Target, a MarR-type helix-turn-helix protein from Actinoplanes cyaneus: MGTETTSPAVGERVDARPGMAGLSRRLARAARVVAAAEATALHEEDLDPREYALLTVLIGGRLRTNQLARVMSTSGTTTRKLVDALTDRGLISRSAGRYDGRVRHVELTPAGENRIRNARAAVADAVGRLLAGAGFTDEAMARLGVLLDEIGRAPAPTGYALRPPPE

Starting binder, a 65-residue minibinder: SKVDKVKKSLLKFRKDGDDSFPIAMSGLFNLYEENPSEFYEFFKKFEDDEDFKALFSFVIKDFNE

Modelled complex:
Amino acid sequence: MGTETTSPAVGERVDARPGMAGLSRRLARAARVVAAAEATALHEEDLDPREYALLTVLIGGRLRTNQLARVMSTSGTTTRKLVDALTDRGLISRSAGRYDGRVRHVELTPAGENRIRNARAAVADAVGRLLAGAGFTDEAMARLGVLLDEIGRAPAPTGYALRPPPE
Amino acid sequence: SKVDKVKKSLLKFRKDGDDSFPIAMSGLFNLYEENPSEFYEFFKKFEDDEDFKALFSFVIKDFNE
Repeated sequence: MGTETTSPAVGERVDARPGMAGLSRRLARAARVVAAAEATALHEEDLDPREYALLTVLIGGRLRTNQLARVMSTSGTTTRKLVDALTDRGLISRSAGRYDGRVRHVELTPAGENRIRNARAAVADAVGRLLAGAGFTDEAMARLGVLLDEIGRAPAPTGYALRPPPE
Repeated sequence: SKVDKVKKSLLKFRKDGDDSFPIAMSGLFNLYEENPSEFYEFFKKFEDDEDFKALFSFVIKDFNE
């Protein structure tokens, strides 16, 4: 149970860092609420979160299937299933070029490029509406992002900011 | 240019903390595969940046293993 005190009352013992004992649980709860809004927005785009993640990776360029699995931090089997499904939907294609006939790549089709562009916009809008509905100003949203980025860059056993995320 | 595109993605990820990371990673893989010399010259510009260095190493390891 998170208790937030707007100001210390006379006689109330105030911890030096109030609320920090429950921080990880509070962040996990917030992450679930945000993820639900994102998934709802993605559903309107006929995507689930894993499909969205895969299409997002391919914005930067085509990849071999094993590279895609590594970037996504998921199994080769799961990745292959996602690739098959998105190929069947015409959102990605396997390398048809003769760039390297021994190695298969996957890349966005024009339809996939449009879909991921629209999906990214829909996600950003849905999260913005969620936070605005909770009373956040645009300044507070920006400040929240900065603070979360700073947490992600704090010294830890595993680097966060520019490394593949841990599973 | 591909290098400029990848640089933009890396700087955007550093600045905004959004989905730019996966985009930057695929760009780095593509750059290394197509033009290793250009990749290493790009890497040299960021060799003192420990976070970028880790990303470059991740890509290099994939192609040398």

The site centers on target residues Thr56 to Val71, two helical stretches joined by a loop, and includes His105, Arg120 and a tail around Leu162 and Pro164. The binder lays helix 2 across this site, with helices 1 and 4 adding contacts. Nothing here is measured: every structure and outcome is a prediction. Each mutant is compared with the parent sequence, the best design up to that point.

## Mutant 1

Problem: What does Asp19Gln do in the binder loop before helix 2?

Solution: The mutant is expected to be a weaker binder. Asp19 forms a salt bridge with target Arg120, which neutral glutamine cannot reproduce. No reliable pose emerges, suggesting that the charge helps position the binder.

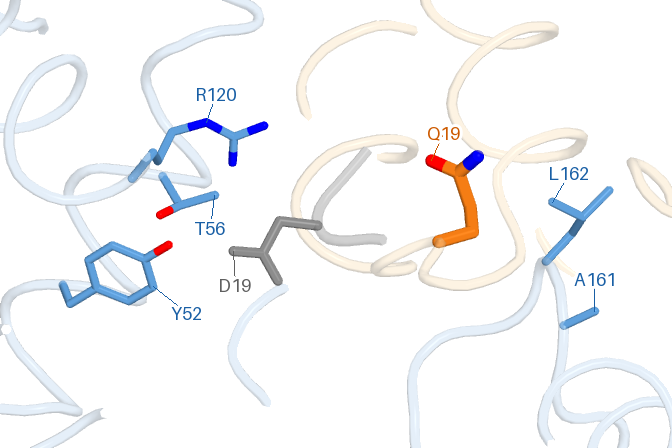
Asp19Gln overlaid on the parent pose near target Arg120, with the old side chain gray, the new one orange and target residues blue. The close-ups each come from a single predicted structure, whose polar contacts are dashed; the text goes by what most predictions agree on, which may be fewer bonds.

## Mutant 2

Problem: How do Glu34Met in helix 2 and Phe58Met in helix 4 fare together?

Solution: They come out behind in the prediction. In the parent, Glu34 grazes target Arg62, and Phe58 rests against target Arg70 and Pro164. The mutant cannot be placed with confidence, and losing either the charge or the ring could be responsible.

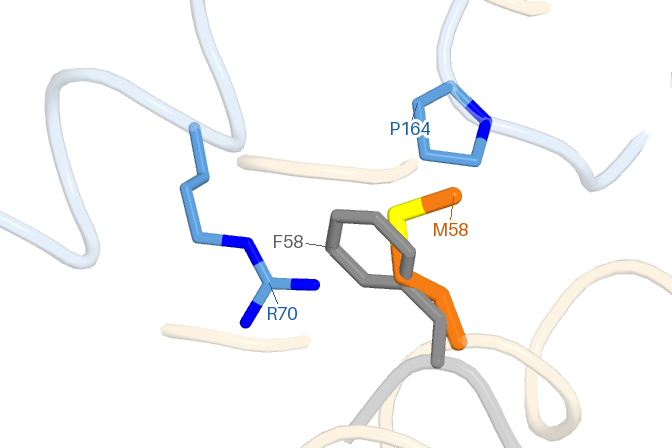
Phe58Met overlaid on the parent pose beside target Arg70 and Pro164.

## Mutant 3

Problem: What follows from Asn30Tyr in helix 2 with Leu55Asp in helix 4?

Solution: A weaker binder is expected. Asn30 only brushes target Arg62, while Leu55 makes a hydrophobic contact with target Leu162. The mutant's pose is uncertain. Tyrosine may be too bulky, or aspartate may be ill suited to a nonpolar neighbor.

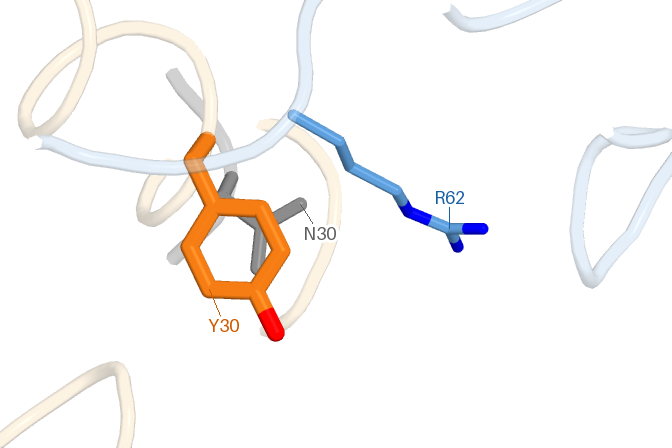
Asn30Tyr beside target Arg62.

## Mutant 4

Problem: What happens with Phe58Leu alone?

Solution: The prediction is roughly level with the parent. Leucine gives up the ring's contacts with target Arg70 and Pro164, but the binder shifts and its Phe63 meets target Arg64, perhaps compensating. The parent sequence stays.

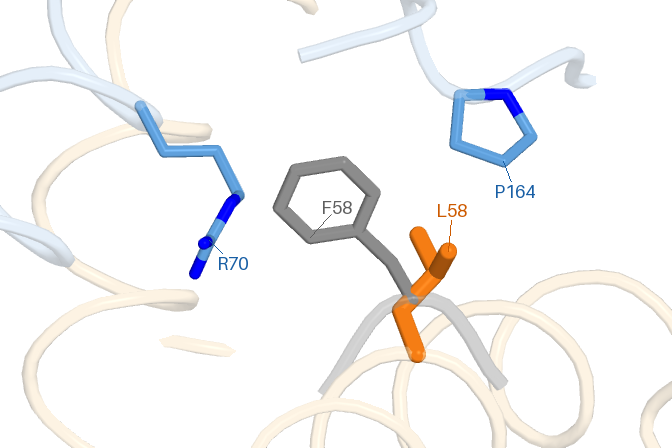
Phe58Leu with target Arg70 and Pro164.

## Mutant 5

Problem: What is the effect of Ser9Tyr in helix 1 and Glu65Asp at the binder's C-terminus?

Solution: This mutant comes out ahead in the prediction. Ser9 has no lasting target contact, whereas the longer tyrosine just reaches target Ile59, and binder Lys5 gains a hydrogen bond to that residue's backbone. Position 65 has no steady contact either way. Helix 1 may be better anchored, though neither mutation is tested alone. Both enter the parent sequence.

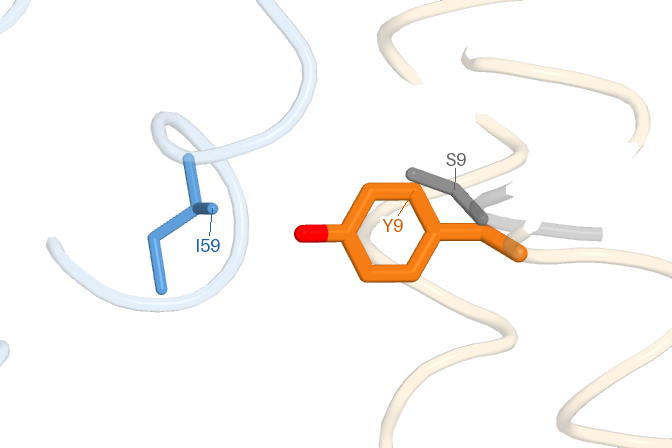
Ser9Tyr near target Ile59.

## Mutant 6

Problem: How does the binder respond to Asp19Glu and Glu34Asp, which lengthen one acid and shorten another?

Solution: Predicted binding is about unchanged. Position 19 keeps its salt bridge to target Arg120, and position 34 keeps the one it now makes to target Arg62. Flexible arginines can probably accommodate either length. The pair is not adopted.

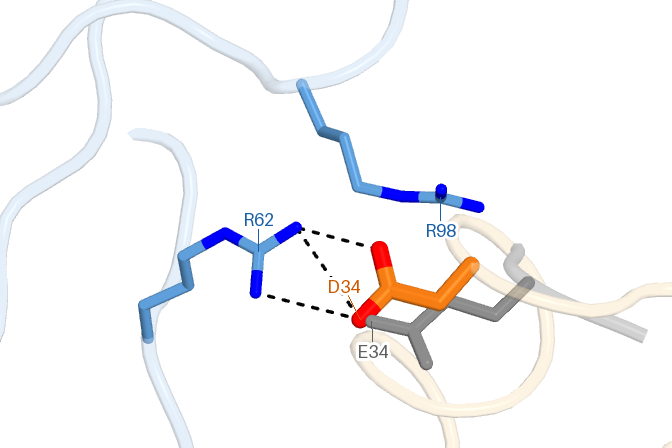
Glu34Asp with target Arg62 and Arg98.

## Mutant 7

Problem: What if Asp19Glu and Glu34Asp are combined with Ser26Ala and Asn30Ser in helix 2?

Solution: The result is expected to be a stronger binder. Ala26 loses serine's hydrogen bonds to the backbone of target Val57 and Gly60, yet still nestles against both and Leu63. Ser30 stays against target Gly61 but loses asparagine's bond to the Arg62 backbone. Both salt bridges persist, and new packing joins binder Glu19, Glu33 and Phe63 to target Thr56, His105 and Arg64, respectively.

Since the acid swaps alone changed little, the smaller residues at 26 and 30 probably contribute, perhaps by fitting the glycines more closely. All four mutations are carried forward.

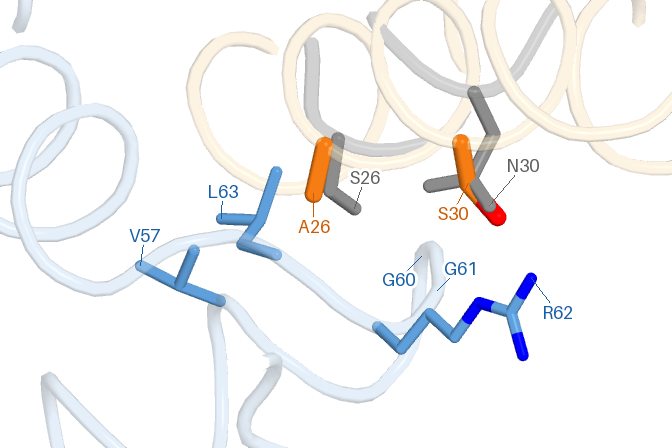
Ser26Ala and Asn30Ser against target Val57, Gly60, Gly61, Arg62 and Leu63.

## Mutant 8

Problem: Where do Glu33Pro in helix 2 and Asp51Asn in helix 4 leave the design?

Solution: It comes out far behind in the prediction, without a dependable pose. Glu33 forms a salt bridge with target Arg64 and a hydrogen bond with target His105. Proline can do neither and tends to break helices. It is the likelier cause, since Asp51 has no steady contact in this parent.

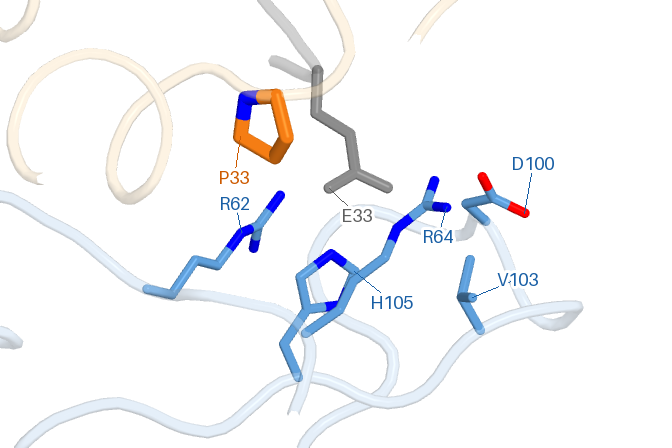
Glu33Pro overlaid on the parent pose near target Arg62, Arg64 and His105.

## Mutant 9

Problem: What does Leu11Lys do in helix 1?

Solution: It makes little predicted difference. Neither side chain engages the target, so the added charge has no partner there. The parent keeps leucine.

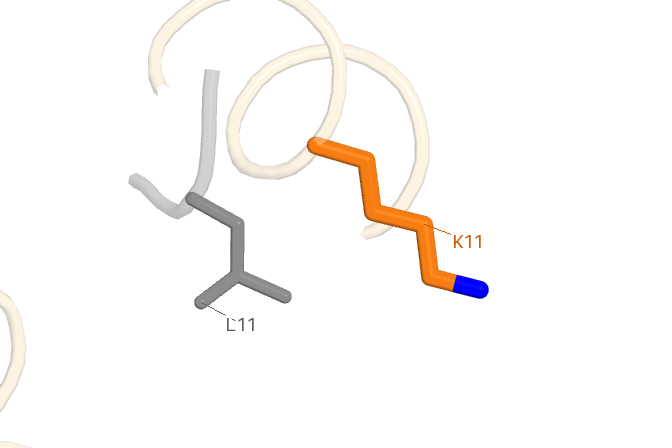
Leu11Lys, with no target residue close enough to draw.

## Mutant 10

Problem: How do Lys44Asp in helix 3 and Phe63Pro just after helix 4 perform?

Solution: The mutant is expected to be a much weaker binder, and its placement is unresolved. Lys44 has no stable target contact, but Phe63 lies against target Arg64. Proline removes that ring and constrains the backbone, although the charge reversal could also disturb the binder.

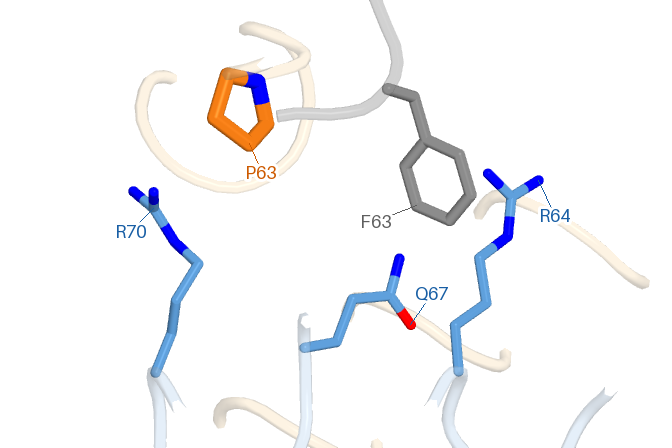
Phe63Pro overlaid on the parent pose near target Arg64, Gln67 and Arg70.

## Mutant 11

Problem: What comes of Asp62His in helix 4?

Solution: The two sequences are nearly tied in the prediction. Histidine keeps the hydrogen bond to target Gln67 and adds packing there, but loses the salt bridge to target Arg70. Binder Phe63 also leaves target Arg64. Gains and losses appear to cancel, and Asp62 stays.

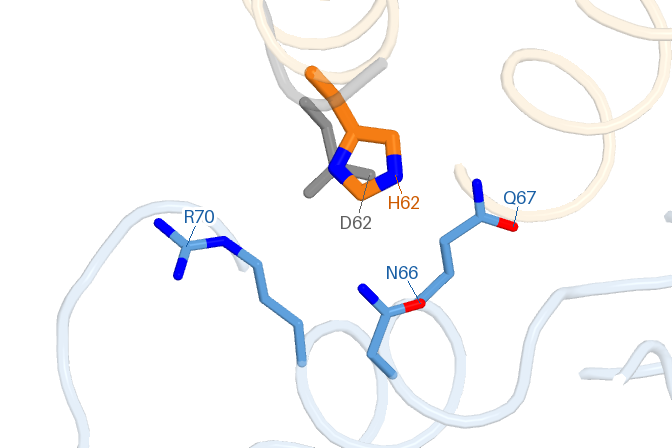
Asp62His with target Asn66, Gln67 and Arg70.

## Mutant 12

Problem: What results from Phe21Tyr and Ile23Leu, both early in helix 2?

Solution: A much weaker binder is expected. The ring at 21 moves from target Leu162 to Pro164, Leu23 touches target Thr56 and Ile59 as isoleucine did, and binder Ser30 loses target Gly61. These modest changes do not explain so large a drop, nor show which mutation causes it.

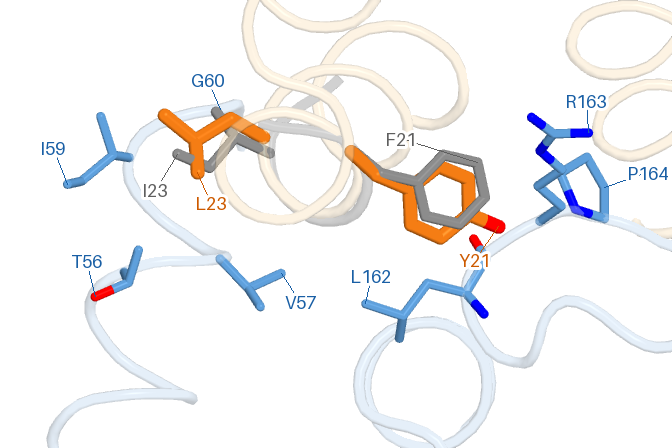
Phe21Tyr and Ile23Leu with target Thr56, Ile59, Leu162 and Pro164.

## Mutant 13

Problem: How does Phe63His compare with the parent?

Solution: Expected binding stays about the same. Histidine hydrogen-bonds to target Arg64 where phenylalanine packed against it. Meanwhile, binder Glu33 and Asp62 lose their hydrogen bonds to target His105 and Gln67, respectively. Either ring seems acceptable, and Phe63 remains.

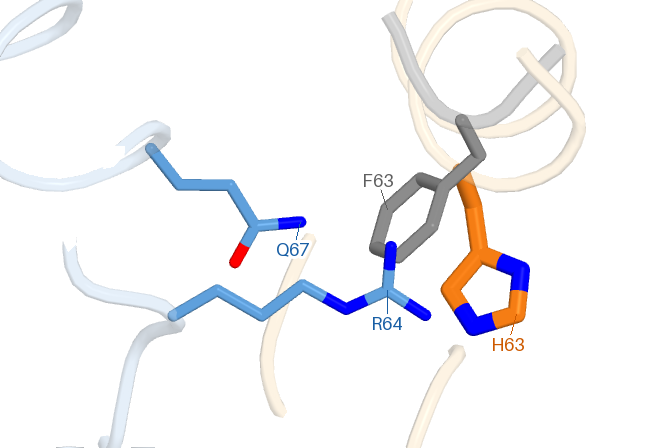
Phe63His beside target Arg64 and Gln67.

## Mutant 14

Problem: What does Ser30Val do in helix 2?

Solution: It comes out behind in the prediction. Valine still touches target Gly61, and binder Phe21 and Asp62 gain packing on target Arg163 and Arg70. However, binder Glu33 stops packing against target His105, and binder Arg14 approaches the like-charged target Arg153. A branched, nonpolar side chain may sit awkwardly against this loop's backbone.

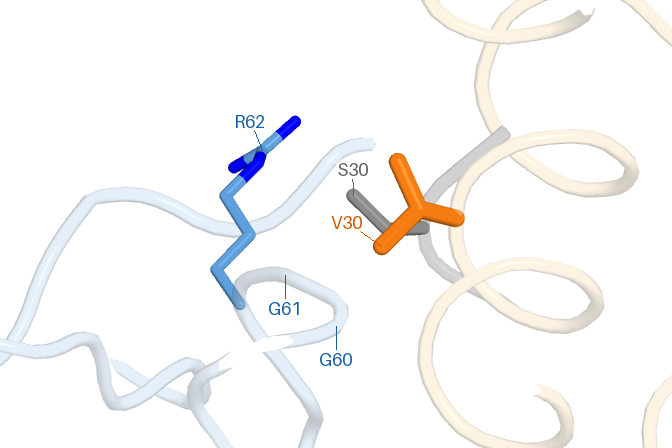
Ser30Val against target Gly60, Gly61 and Arg62.

## Mutant 15

Problem: What is the effect of Phe29Leu, one position earlier?

Solution: Leucine comes out ahead in the prediction. It keeps the contacts with target Leu63 and Gln67 and gives up Val71, while binder Ser30 gains a hydrogen bond to the backbone of target Arg62. The smaller hydrophobe may let helix 2 settle more closely. Leu29 joins the parent sequence.

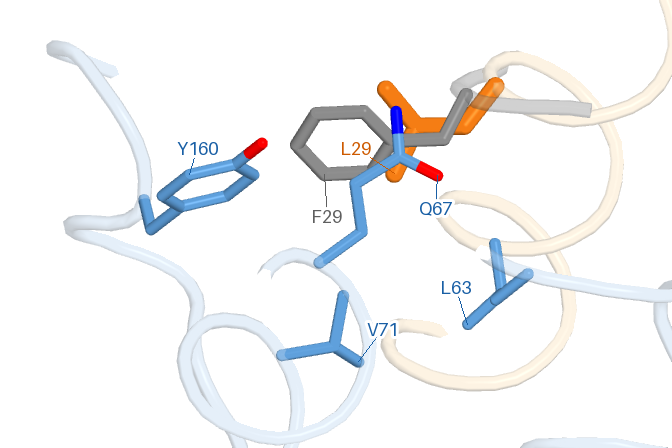
Phe29Leu among target Leu63, Gln67, Val71 and Tyr160.

## Mutant 16

Problem: How does the binder fare with Asp18Glu in the loop, Pro22Leu and Ile23Val in helix 2, and Phe58Trp in helix 4?

Solution: The prediction puts it far behind. Glu18 loses a faint contact with target Arg163, and Trp58 loses phenylalanine's contact with target Gly159. Leu22 packs against target Val71, which proline only skimmed, and Val23 retains target Thr56 and Ile59. The hold on the target's tail may suffer, but no single mutation can be blamed.

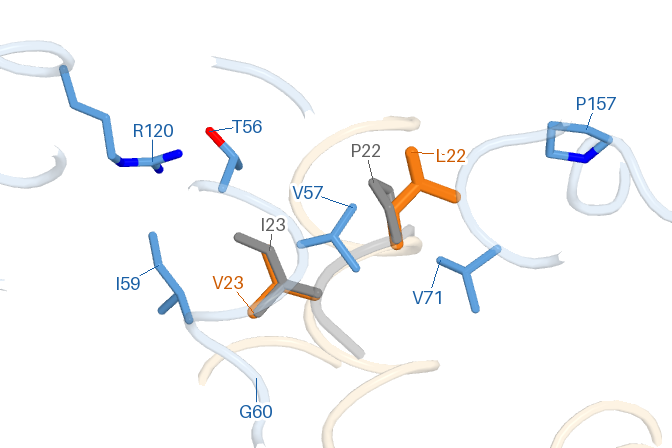
Pro22Leu and Ile23Val near target Thr56, Val57, Ile59 and Val71.

## Mutant 17

Problem: What happens with Phe46Asn in helix 3 and Phe63Ala?

Solution: This mutant is expected to be a weaker binder. Ala63 loses the contact with target Arg64. The pose shifts, adding packing at target Arg70 and Val71 but parting binder Leu29 and Asp62 from target Gln67. Position 46 has no steady target contact, though a polar replacement there might loosen the binder's fold.

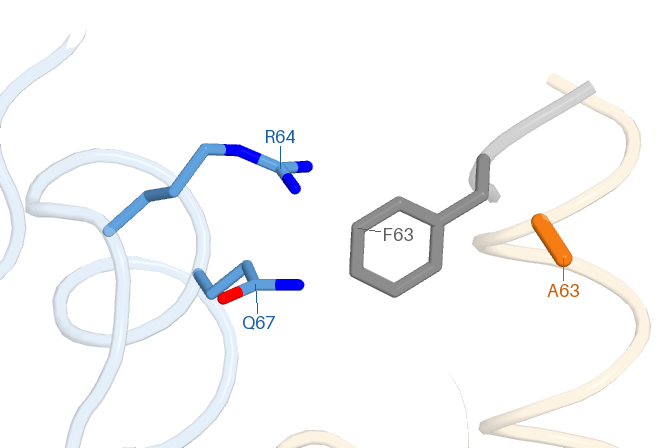
Phe63Ala near target Arg64 and Gln67.

## Mutant 18

Problem: What follows when Phe42Leu in helix 3 accompanies Asp62His?

Solution: A stronger binder is expected. Asp62 by now hydrogen-bonds to target Gln67 and Tyr160 and forms a salt bridge with target Arg70, whereas His62 makes only a hydrogen bond from its backbone to Tyr160. Neither residue at 42 engages the target, so these contacts do not explain the gain. Asp62His alone changed little in an earlier parent, hinting that Leu42 or the intervening Leu29 matters. Both mutations are kept.

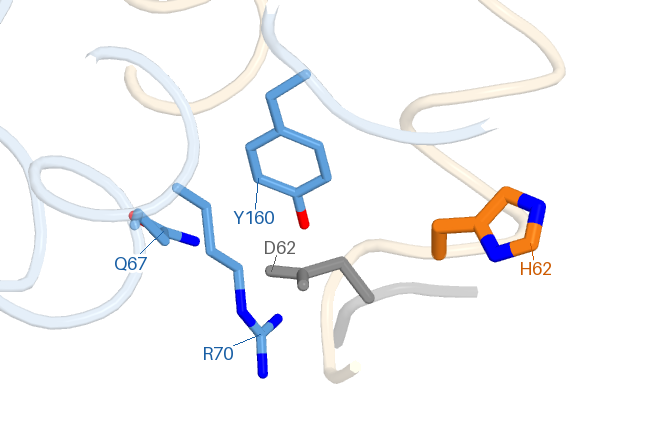
Asp62His with target Gln67, Arg70 and Tyr160.

## What the predictions favor

Mutant 18 is the best design overall, far ahead of the start in the prediction and with a confidently modelled interface.

Final sequence: SKVDKVKKYLLKFRKDGDESFPIAMAGLLSLYEDNPSEFYELFKKFEDDEDFKALFSFVIKHFND

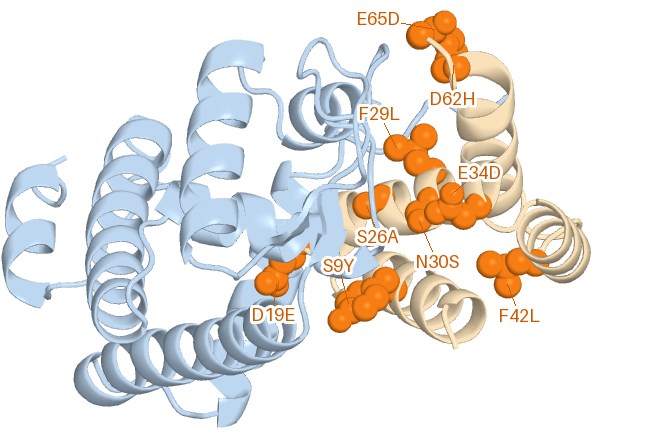
The final complex, with the target pale blue, the binder pale orange and side chains that differ from the start as orange spheres.

The predictions favor a compact face on binder helix 2: small residues at 26 and 30 against the target's Gly60 and Gly61, leucine at 29 against its Leu63 and Gln67, and isoleucine at 23 against its Thr56 and Ile59. Binder Lys5 and Tyr9 also meet target Ile59. The target's tail, from Gly159 to Pro164, is held by hydrophobic binder residues Phe13, Phe21, Leu55 and Phe58.

Acids suit the surrounding arginines, with binder Glu33, Asp34 and Asp51 pairing with target Arg64, Arg62 and Arg163, respectively. An acid at 19 is also favored over glutamine, although its salt bridge to target Arg120 is not among the final contacts. A ring at 63, phenylalanine or histidine, suits target Arg64.

The clearest changes to avoid in the binder are glutamine at 19 and valine at 30, each predicted to weaken binding on its own. Proline at 33 or 63, alanine at 63, aspartate at 55, tyrosine at 30 and substitutions at 21 to 23 also call for caution, though they come out behind only in combination with other mutations.